# An antibody Fv against a Paenibacillus SGNH esterase domain

The target was an SGNH hydrolase-type esterase domain-containing protein from an unclassified Paenibacillus, possibly a single domain of it.

Target sequence: MNELPSGATDLFERAYRHLLEETREVLPDTKLVLCEPFILEVGTLADNWVGWSRKLSDYREIVRQLSGEFGTVHVPLQAAFDRAASQTDAAYWLWDGVHPTAAGHALIAGEWLAAVKLF

Starting Fv: VH: QVQLVQSGAEVKKPGSSVKVSCKASGGTFRKYYYSWVRQAPGQGLEWMGRINAPFRIINYAQKFQGRVTITADESTSTAYMELSSLRSEDTAVYYCASTRAGFGRLIFALQIWGQGTMVTVSS VL: DIQMTQSPSSLSASVGDRVTITCRASQGIRRWLAWYQQKPGKAPKLLIYDASKLHTGVPSRFSGSGSGTDFTFTISSLQPEDIATYYCQQFDRGIFTFGGGTKVEIK

Co-folded model of the target and the binder:
């Protein structure tokens, strides 16, 4: 998983936008919660961290913009994982830099609940 | 429901900037979007941009991109619009408008309006 | 940005008449269109959102319909207090656009 195709962010944005449009059309009164995609510098991700971090930042910005456009709750998961990784080894939270451990899932749930409570 | 009160009328010279404030009360500031809409004398309504206050996500109309800056200050429950490089055709009433974020189809409309702020640009 | 073509630009009608105003979007905007009433010297007032839903406190003589690109606003029986300029407004990709407005007057 070394590089995403150059057109992948455009396809992601269009697909996600379409999903949100359909959801607002069919379920207009449902509260929506959008979570940032996230990674940490672990294992093979560390080998090309600048590249992975830059590409993920593009996807995060898309999610952030769509959240604002559609009036959703936004959960800032990348920042949460960055803070957690500054205190404890990154693999404790995301065992391969992508997939959450039990502690990673607890972090996600806590951030999710905090964001929903504020909104 | 939030109520919007705007700053007073301003007279400006061409080339300067103006910053209009929009104070929200009677609701939770961070739960609302804040848009700016202007109307030149005898003309129609023109949307300038919107800020989602809790996440500071901002969209600008293409016409104003580069000249308009929209900000929000949660501590004072105030949204701001600053328009730079003023010209005589920027003479207009500037409205702030708001709708509650989170859910419902009202997020695609402008539910609550301020009283308007007249900005006159003359040499 | 999407262009909104609103017609007519003005109209004159008698009390009790049915009044119809149209807006056309340059691209499909689903049902995300609103209608506003503005009286001279006042801020606009939201009447209809989501193409057809009446905002709270708006009289039932006001209605809207349409989807996609073609939208219609109707006053079923014009009243003297309905003298105003009416605007449609669309939303797409975080951008709002108003139609040019329709001035409604009583004969």
């Amino acid at each position: 998983m070394n590089e995403l195709p150059s057109g992948a962010t455009d396809l992601f944005e269009r697909a996600y936008r379409h999903l949100l449009e359909e959801t607002r059309e069919v379920l207009p009164d449902t509260k929506l919660v959008l979570c940032e995609p996230f990674i940490l510098e672990v294992g093979t991700l560390a080998d090309n961290w600048v590249g992975w971090s830059r590409k993920l930042s593009d996807y995060r910005e898309i999610v952030r913009q769509l959240s604002g456009e559609f009036g959703t709750v936004h959960v800032p998961l990348q920042a949460a994982f960055d803070r957690a990784a500054s205190q404890t080894d990154a693999a404790y939270w995301l065992w391969d830099g992508v997939h959450p451990t039990a502690a990673g899932h607890a972090l996600i749930a806590g951030e999710w609940l905090a964001a929903v409570k504020l909104f | 429901q939030v109520q919007l009160v705007q700053s007073g009328a301003e007279v400006k010279k061409p080339g300067s900037s103006v910053k209009v404030s929009c104070k929200a009360s009677g609701g939770t500031f961070r739960k609302y979007y804040y848009s700016w809409v202007r109307q030149a004398p005898g003309q129609g309504l023109e949307w300038m941009g919107r800020i989602n206050a809790p996440f500071r996500i901002i969209n600008y109309a293409q016409k104003f991109q580069g000249r308009v800056t929209i900000t929000a200050d949660e501590s004072t429950s105030t949204a701001y619009m600053e328009l730079s490089s003023l010209r005589s055709e920027d003479t207009a009433v500037y409205y702030c408008a708001s709708t509650r974020a989170g859910f419902g189809r009202l997020i695609f409309a402008l539910q609550i309006w301020g009283q308007g702020t007249m900005v006159t640009v003359s040499s | 940005d999407i262009q909104m073509t609103q017609s007519p630009s003005s109209l004159s009608a008698s009390v009790g008449d049915r009044v119809t105003i149209t807006c056309r979007a340059s691209q499909g905007i689903r049902r995300w269109l609103a209608w506003y009433q503005q009286k001279p010297g006042k801020a606009p007032k939201l009447l209809i959102y989501d193409a057809s839903k009446l905002h709270t406190g708006v009289p039932s003589r006001f209605s809207g319909s349409g989807s996609g690109t073609d939208f219609t606003f109707t006053i079923s029986s014009l009243q003297p207090e309905d003298i105003a300029t009416y605007y449609c407004q669309q939303f797409d990709r975080g951008i709002f656009t108003f139609g040019g407005g329709t001035k409604v007057e009583i004969k």

Binder residues carry the prefix H: (heavy chain) or L: (light chain), target residues carry none, and numbering is sequential along each chain. All structures were computer models, and every binding outcome was a prediction drawn from them.

The site spanned a helix running through Arg17 to Glu25, the loop at Pro28 and Asp29, a helix from Arg64 to Phe70, the loop and strand from Gly71 to His74, and the C-terminus around Leu118 and Phe119. Each mutant was made from, and compared with, the best design so far, called the incumbent.

1. The first mutant combined H:Gly104 to Thr, H:Ile107 to Leu and L:Arg93 to Lys. Predicted affinity for the target improved, and it became the incumbent. In CDR-H3, H:Thr104 traded a backbone hydrogen bond with Pro28 for one to Arg24 and packed on Asp29, while H:Leu107 kept Phe70 but released Arg24. In CDR-L3, L:Lys93 still touched Arg17 and lost a backbone bond to Glu69, but avoided the arginine's close approach of like charges. That relief may have helped, although no mutation was tested alone.

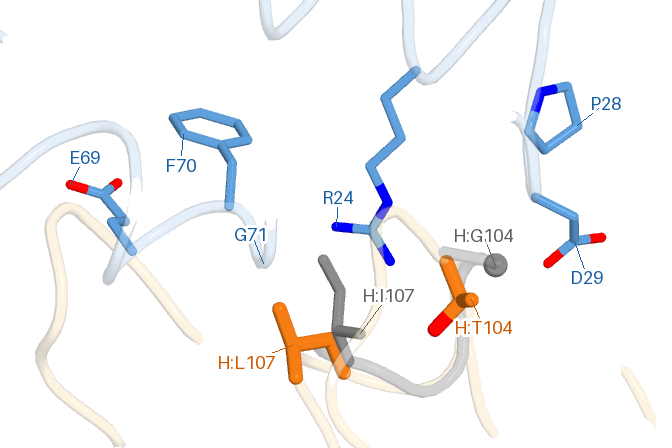
H:Ile107 to Leu and H:Gly104 to Thr, with old side chains gray, new ones orange, and target residues including Arg24, Asp29 and Phe70 blue. Only one of the repeated predictions is pictured each time, with dashes for its possible hydrogen bonds; the text goes by what most predictions agree on, which may be fewer bonds.

2. With H:Ala101 to Leu and L:Ile29 to Arg, predicted affinity rose above the incumbent's, and both were carried forward. H:Leu101 offered Phe119 a larger nonpolar surface than alanine had. In CDR-L1, where the isoleucine had made no steady contact, L:Arg29 formed a salt bridge with Glu21. Either match, grease to ring or cation to acid, could have contributed.

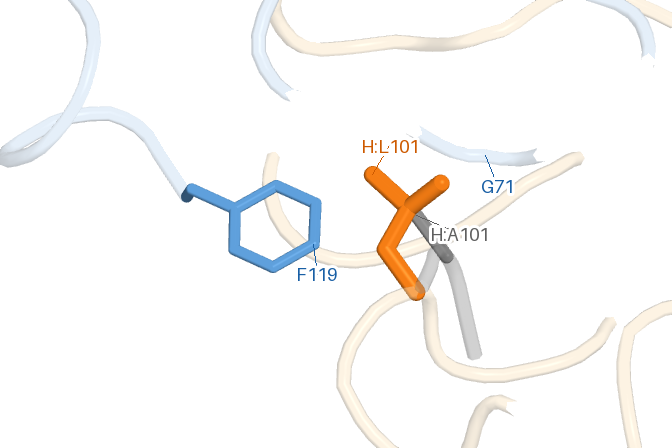
H:Ala101 to Leu beside Gly71 and Phe119.

3. Together, H:Gly102 to Val, H:Thr104 to Glu and L:Arg31 to Gly sharply lowered predicted affinity. No reliable complex emerged, so the new contacts were unknown. H:Thr104 had packed on Arg24 and bonded to the Pro28 backbone, whereas the other two positions had contributed little directly. Valine may have restricted the loop, or glutamate may have been repelled by nearby Asp29.

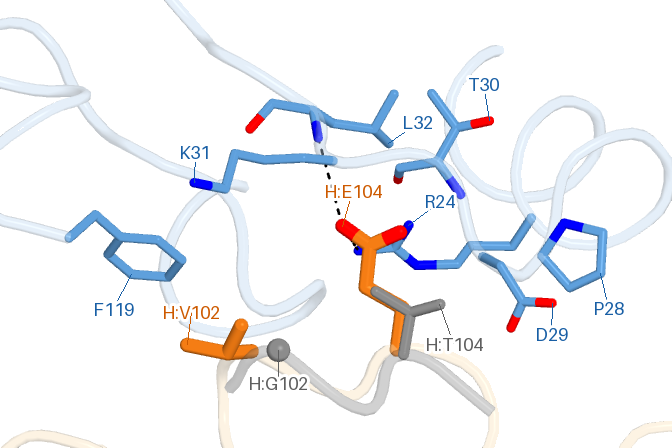
H:Thr104 to Glu and H:Gly102 to Val near Arg24, Pro28 and Asp29.

4. The mutant bearing H:Tyr33 to Asp, H:Asn52 to Asp and H:Leu107 to Tyr was predicted to be far less able to bind, and could not be placed with confidence. H:Tyr33, in CDR-H1, had packed on Gly68 and Gly71 and hydrogen-bonded to their backbones. H:Leu107 had also rested on Gly71, and H:Asn52 had grazed Gly68. Two carboxylates were probably poor partners for exposed backbone carbonyls, and the new tyrosine may have added crowding.

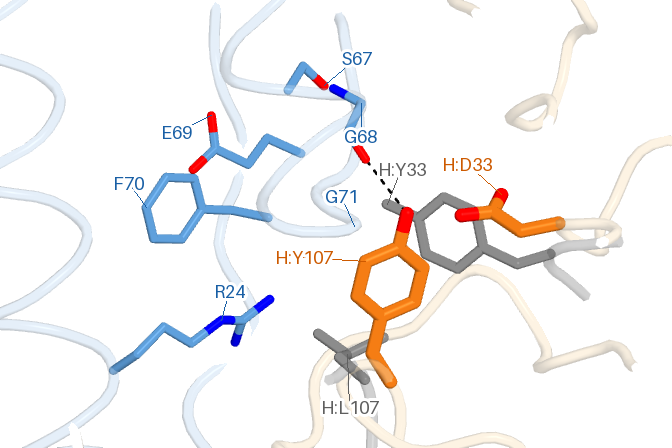
H:Leu107 to Tyr and H:Tyr33 to Asp around Gly68, Phe70 and Gly71.

5. Next came H:Phe55 to Met, H:Asn59 to Gly and H:Gly102 to Asn. Predicted affinity worsened. In CDR-H2, H:Phe55 had covered Val73, His74 and Leu118; methionine kept only His74 of these and shifted toward Arg64, Ser67 and Gly68. H:Gly59 gave up a hydrogen bond to Gln65. H:Asn102 gained contacts with Lys31, Phe119 and the Gly71 backbone, but these apparently did not make up the loss.

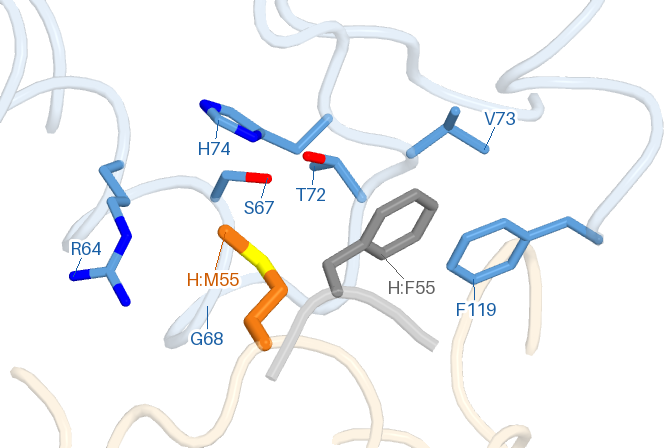
H:Phe55 to Met among Arg64, Ser67, Val73 and His74.

6. With H:Thr104 to Gly, L:Arg31 to Asn and L:Asp92 to Tyr, predicted affinity sank below the incumbent's. Glycine bonded to the Pro28 backbone but could not pack on Arg24 as threonine had. Neither new light-chain residue made steady contact. Removing L:Asp92 ended a like-charge approach to Glu21, yet any benefit was outweighed, perhaps by the lost threonine packing.

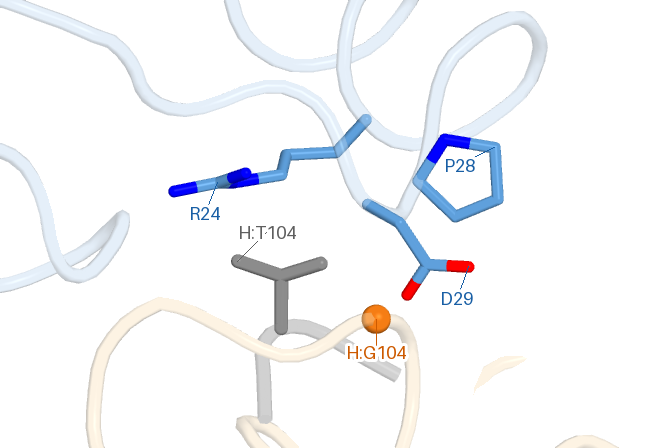
H:Thr104 to Gly near Arg24, Pro28 and Asp29.

7. The pairing of H:Pro54 to Val with H:Phe55 to Tyr lowered predicted affinity. Both old residues had packed on Leu118, and neither new one did. Valine only brushed Phe119, while tyrosine lay on Val73, His74 and Phe119 and bonded to the His74 backbone. The extra hydrogen bond may not have repaid the cost of burying a hydroxyl.

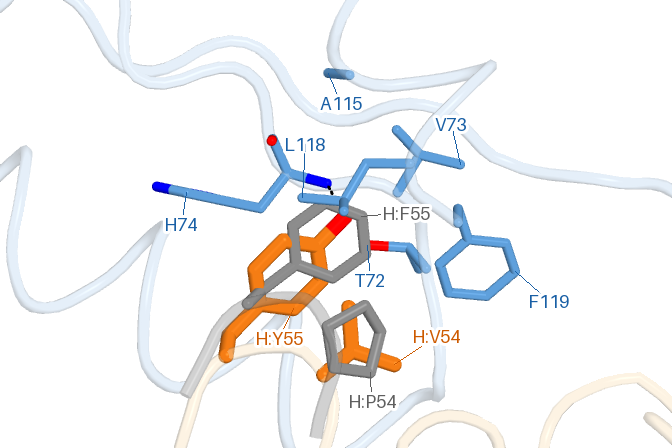
H:Phe55 to Tyr and H:Pro54 to Val beside His74, Leu118 and Phe119.

8. H:Phe55 to Tyr, L:Arg29 to Ile and L:Trp32 to Gly were predicted to leave the Fv much less able to bind, with no dependable model of the complex. The mutations removed the L:Arg29 salt bridge and the indole that had spanned Glu21, Arg24 and Phe70. Since H:Tyr55 and L:Ile29 had each appeared in earlier docked designs, the missing tryptophan was the likeliest main cause.

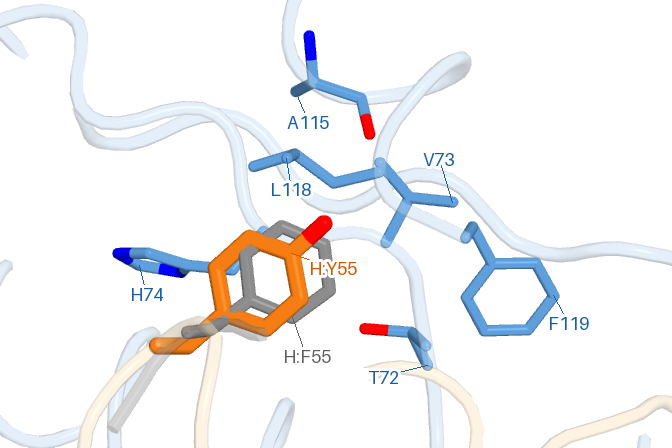
H:Phe55 to Tyr, superposed on the earlier pose, near Val73, His74 and Leu118.

9. H:Phe55 to Tyr was then combined with H:Ile58 to Leu. Predicted affinity worsened. Position 58 merely grazed Gln65 with either side chain, while tyrosine again exchanged Leu118 for Phe119 and bonded to the His74 backbone. The resemblance to mutant 7 suggested that the hydroxyl was the liability.

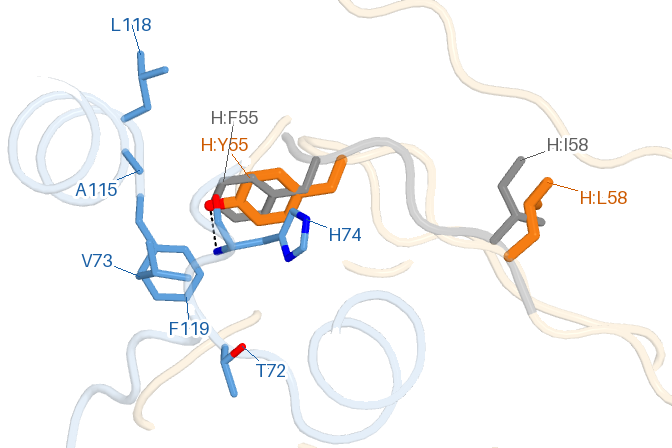
H:Phe55 to Tyr and H:Ile58 to Leu, with Val73, His74, Leu118 and Phe119.

10. With L:Arg29 to Thr and L:Trp32 to Asn, predicted affinity fell far below the incumbent's. Threonine made no steady contact, and asparagine scarcely reached Arg24. H:Thr104 also lost its hold on Arg24 and Pro28. Small polar residues apparently could replace neither the salt bridge to Glu21 nor the broad aromatic face against Phe70.

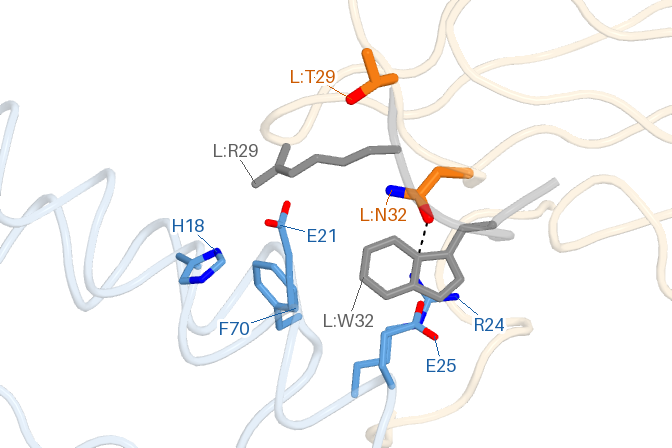
L:Trp32 to Asn and L:Arg29 to Thr facing Glu21, Arg24 and Phe70.

11. Introducing H:Thr104 to Ile and L:Arg30 to Lys greatly lowered predicted affinity and left the binding mode uncertain. L:Arg30 had formed salt bridges with Glu21, Glu22 and Glu25. Lysine preserved the charge but lacked the guanidinium group that can engage several acids at once, and isoleucine removed the threonine hydroxyl near Pro28. Either could have been responsible.

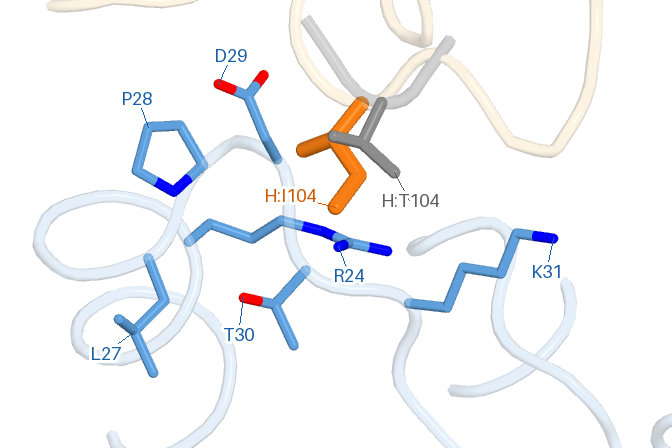
H:Thr104 to Ile near Arg24, Pro28 and Asp29.

12. The mutant carrying H:Tyr33 to Asn, H:Leu101 to Gln and L:Arg29 to Tyr was predicted to be far less able to bind. Asparagine lost the tyrosine's contacts with Gly68 and Gly71, presumably for lack of reach, and L:Tyr29 lost the bridge to Glu21. H:Gln101 kept Phe119, packed on Gly71 and bonded to the Gly68 backbone, an apparently insufficient replacement.

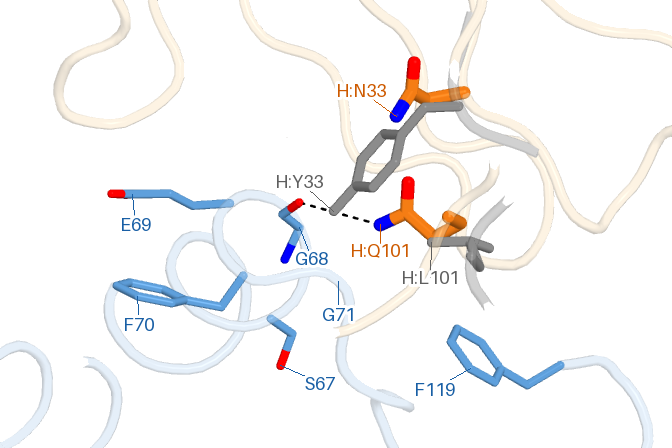
H:Leu101 to Gln and H:Tyr33 to Asn around Gly68, Gly71 and Phe119.

13. H:Gly102 to Ser was paired with L:Arg30 to His. Predicted affinity worsened greatly. Histidine, shorter and mostly neutral, made no steady contact with the glutamate cluster, and serine only skimmed Phe70 and Gly71. H:Arg105 switched its salt bridge from Asp29 to Glu25, and H:Thr104 let go of Arg24 and Pro28. The lost L:Arg30 bridges were the most plausible cause.

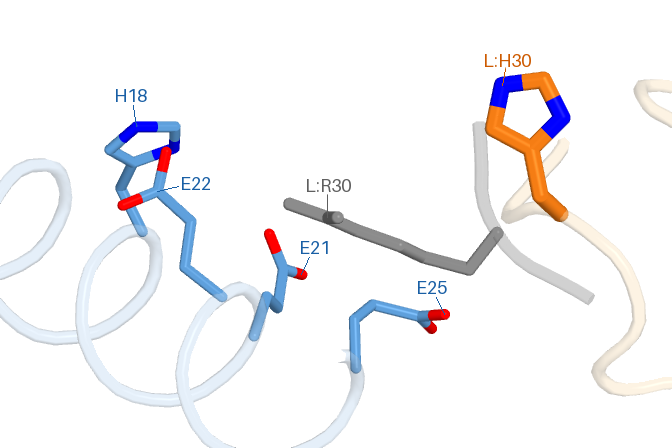
L:Arg30 to His opposite Glu21, Glu22 and Glu25.

14. With H:Asn59 to Ser, L:Arg30 to His and L:Phe91 to Gln, predicted affinity dropped far below the incumbent's. L:Gln91 added a hydrogen bond to its packing on Glu69, but serine lost the bond to Gln65 and histidine again left the glutamates unengaged. This recurrence strengthened the case for arginine at that position.

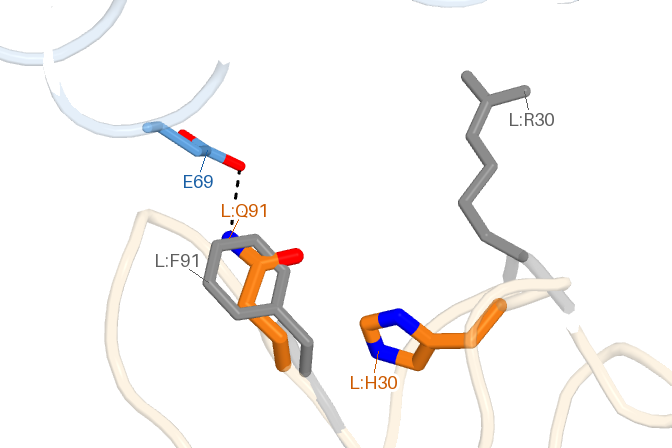
L:Arg30 to His and L:Phe91 to Gln with Glu69, the old binder superposed on the new pose.

15. Together, H:Asn52 to Met and H:Pro54 to Val raised predicted affinity, giving a new incumbent. Methionine packed on Gly71, where asparagine had only grazed Gly68. Valine touched both Leu118 and Phe119, and H:Phe55 moved from Leu118 to Phe119. H:Tyr33 and H:Leu107 no longer packed on Gly71. The same valine had made little contact in mutant 7, so its fit seemed to depend on its neighbors.

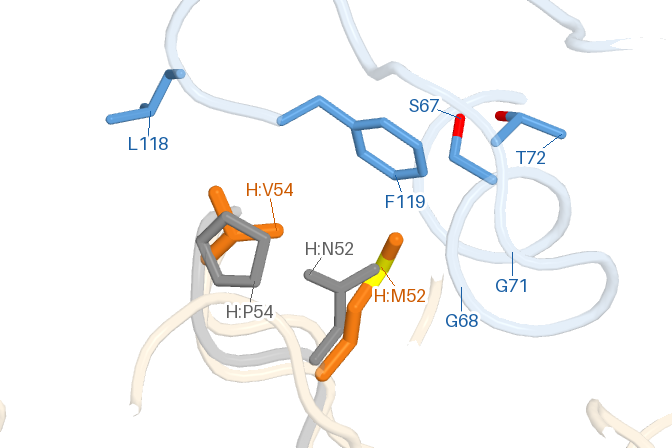
H:Asn52 to Met and H:Pro54 to Val beside Gly71, Leu118 and Phe119.

16. H:Val54 to Leu and L:Gly94 to Ala were predicted to leave the Fv less able to bind. Leucine retained Leu118 and Phe119, but H:Arg30 lost Leu118 and H:Phe55 lost Phe119, suggesting that the larger side chain displaced them. Alanine packed on Glu69 in place of glycine's backbone hydrogen bond, which may also have been costly.

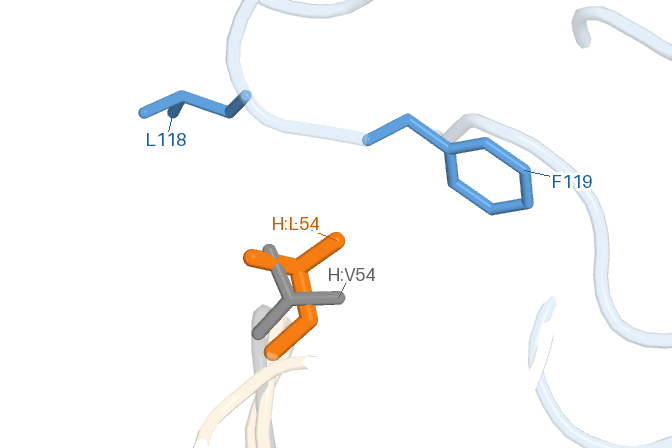
H:Val54 to Leu against Leu118 and Phe119.

17. H:Phe108 to Tyr was combined with L:Arg29 to His. Predicted affinity worsened greatly, and the Fv docked differently. The CDR-H3 ring left Arg24 and Phe70 for Gln65 and Glu69, while histidine met Asp10 instead of Glu21. These contacts belonged to another binding mode and did not reveal which mutation had unsettled the original.

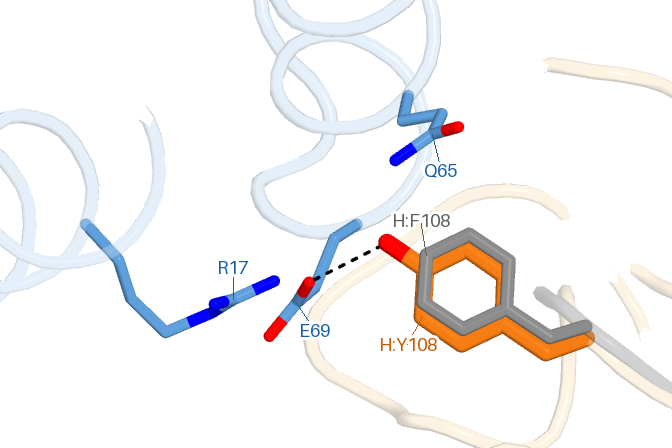
H:Phe108 to Tyr with Arg17, Gln65 and Glu69, the old binder superposed on the new pose.

Mutant 15 was the best design, with a confidently modeled interface and a predicted affinity far above that of the starting Fv. It carried the mutations from mutants 1, 2 and 15.

Final Fv: VH: QVQLVQSGAEVKKPGSSVKVSCKASGGTFRKYYYSWVRQAPGQGLEWMGRIMAVFRIINYAQKFQGRVTITADESTSTAYMELSSLRSEDTAVYYCASTRLGFTRLLFALQIWGQGTMVTVSS VL: DIQMTQSPSSLSASVGDRVTITCRASQGRRRWLAWYQQKPGKAPKLLIYDASKLHTGVPSRFSGSGSGTDFTFTISSLQPEDIATYYCQQFDKGIFTFGGGTKVEIK

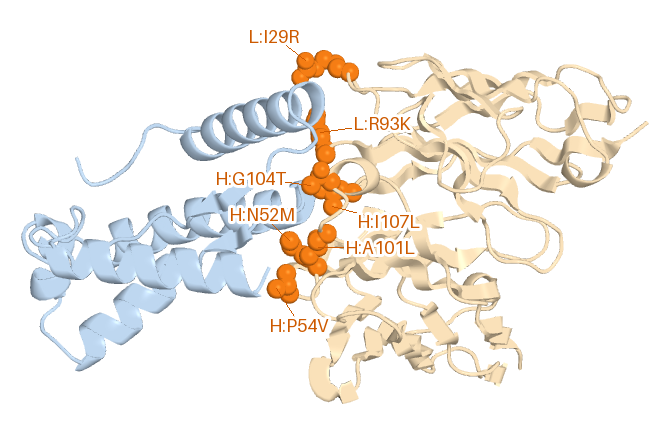
The final complex, with the target pale blue, the binder pale orange, and side chains differing from the start as orange spheres.

The predictions favored a binder that matched three kinds of surface, although the mutations always came in groups and individual roles remained inferences. The acidic face of Glu21, Glu22 and Glu25 called for arginines at L:29 and L:30. Beside it, Arg24 and Phe70 suited the aromatic rings of L:Trp32 and H:Phe108, with H:Thr104 bridging Arg24 and Pro28. The exposed backbone from Gly68 to Gly71 suited hydrogen bonds from H:Tyr33, H:Arg50 and L:Gly94, and packing from H:Met52. The patch formed by Val73, His74, Leu118 and Phe119 favored nonpolar side chains of fitting size: H:Val54, H:Phe55 and H:Leu101.

The predictions disfavored mutants that replaced either light-chain arginine, shrank L:Trp32 or H:Tyr33, put acids near the glycine-rich stretch, added a hydroxyl at H:55 or H:108, or gave H:102 a side chain. New hydrogen bonds repeatedly failed to offset lost packing or salt bridges.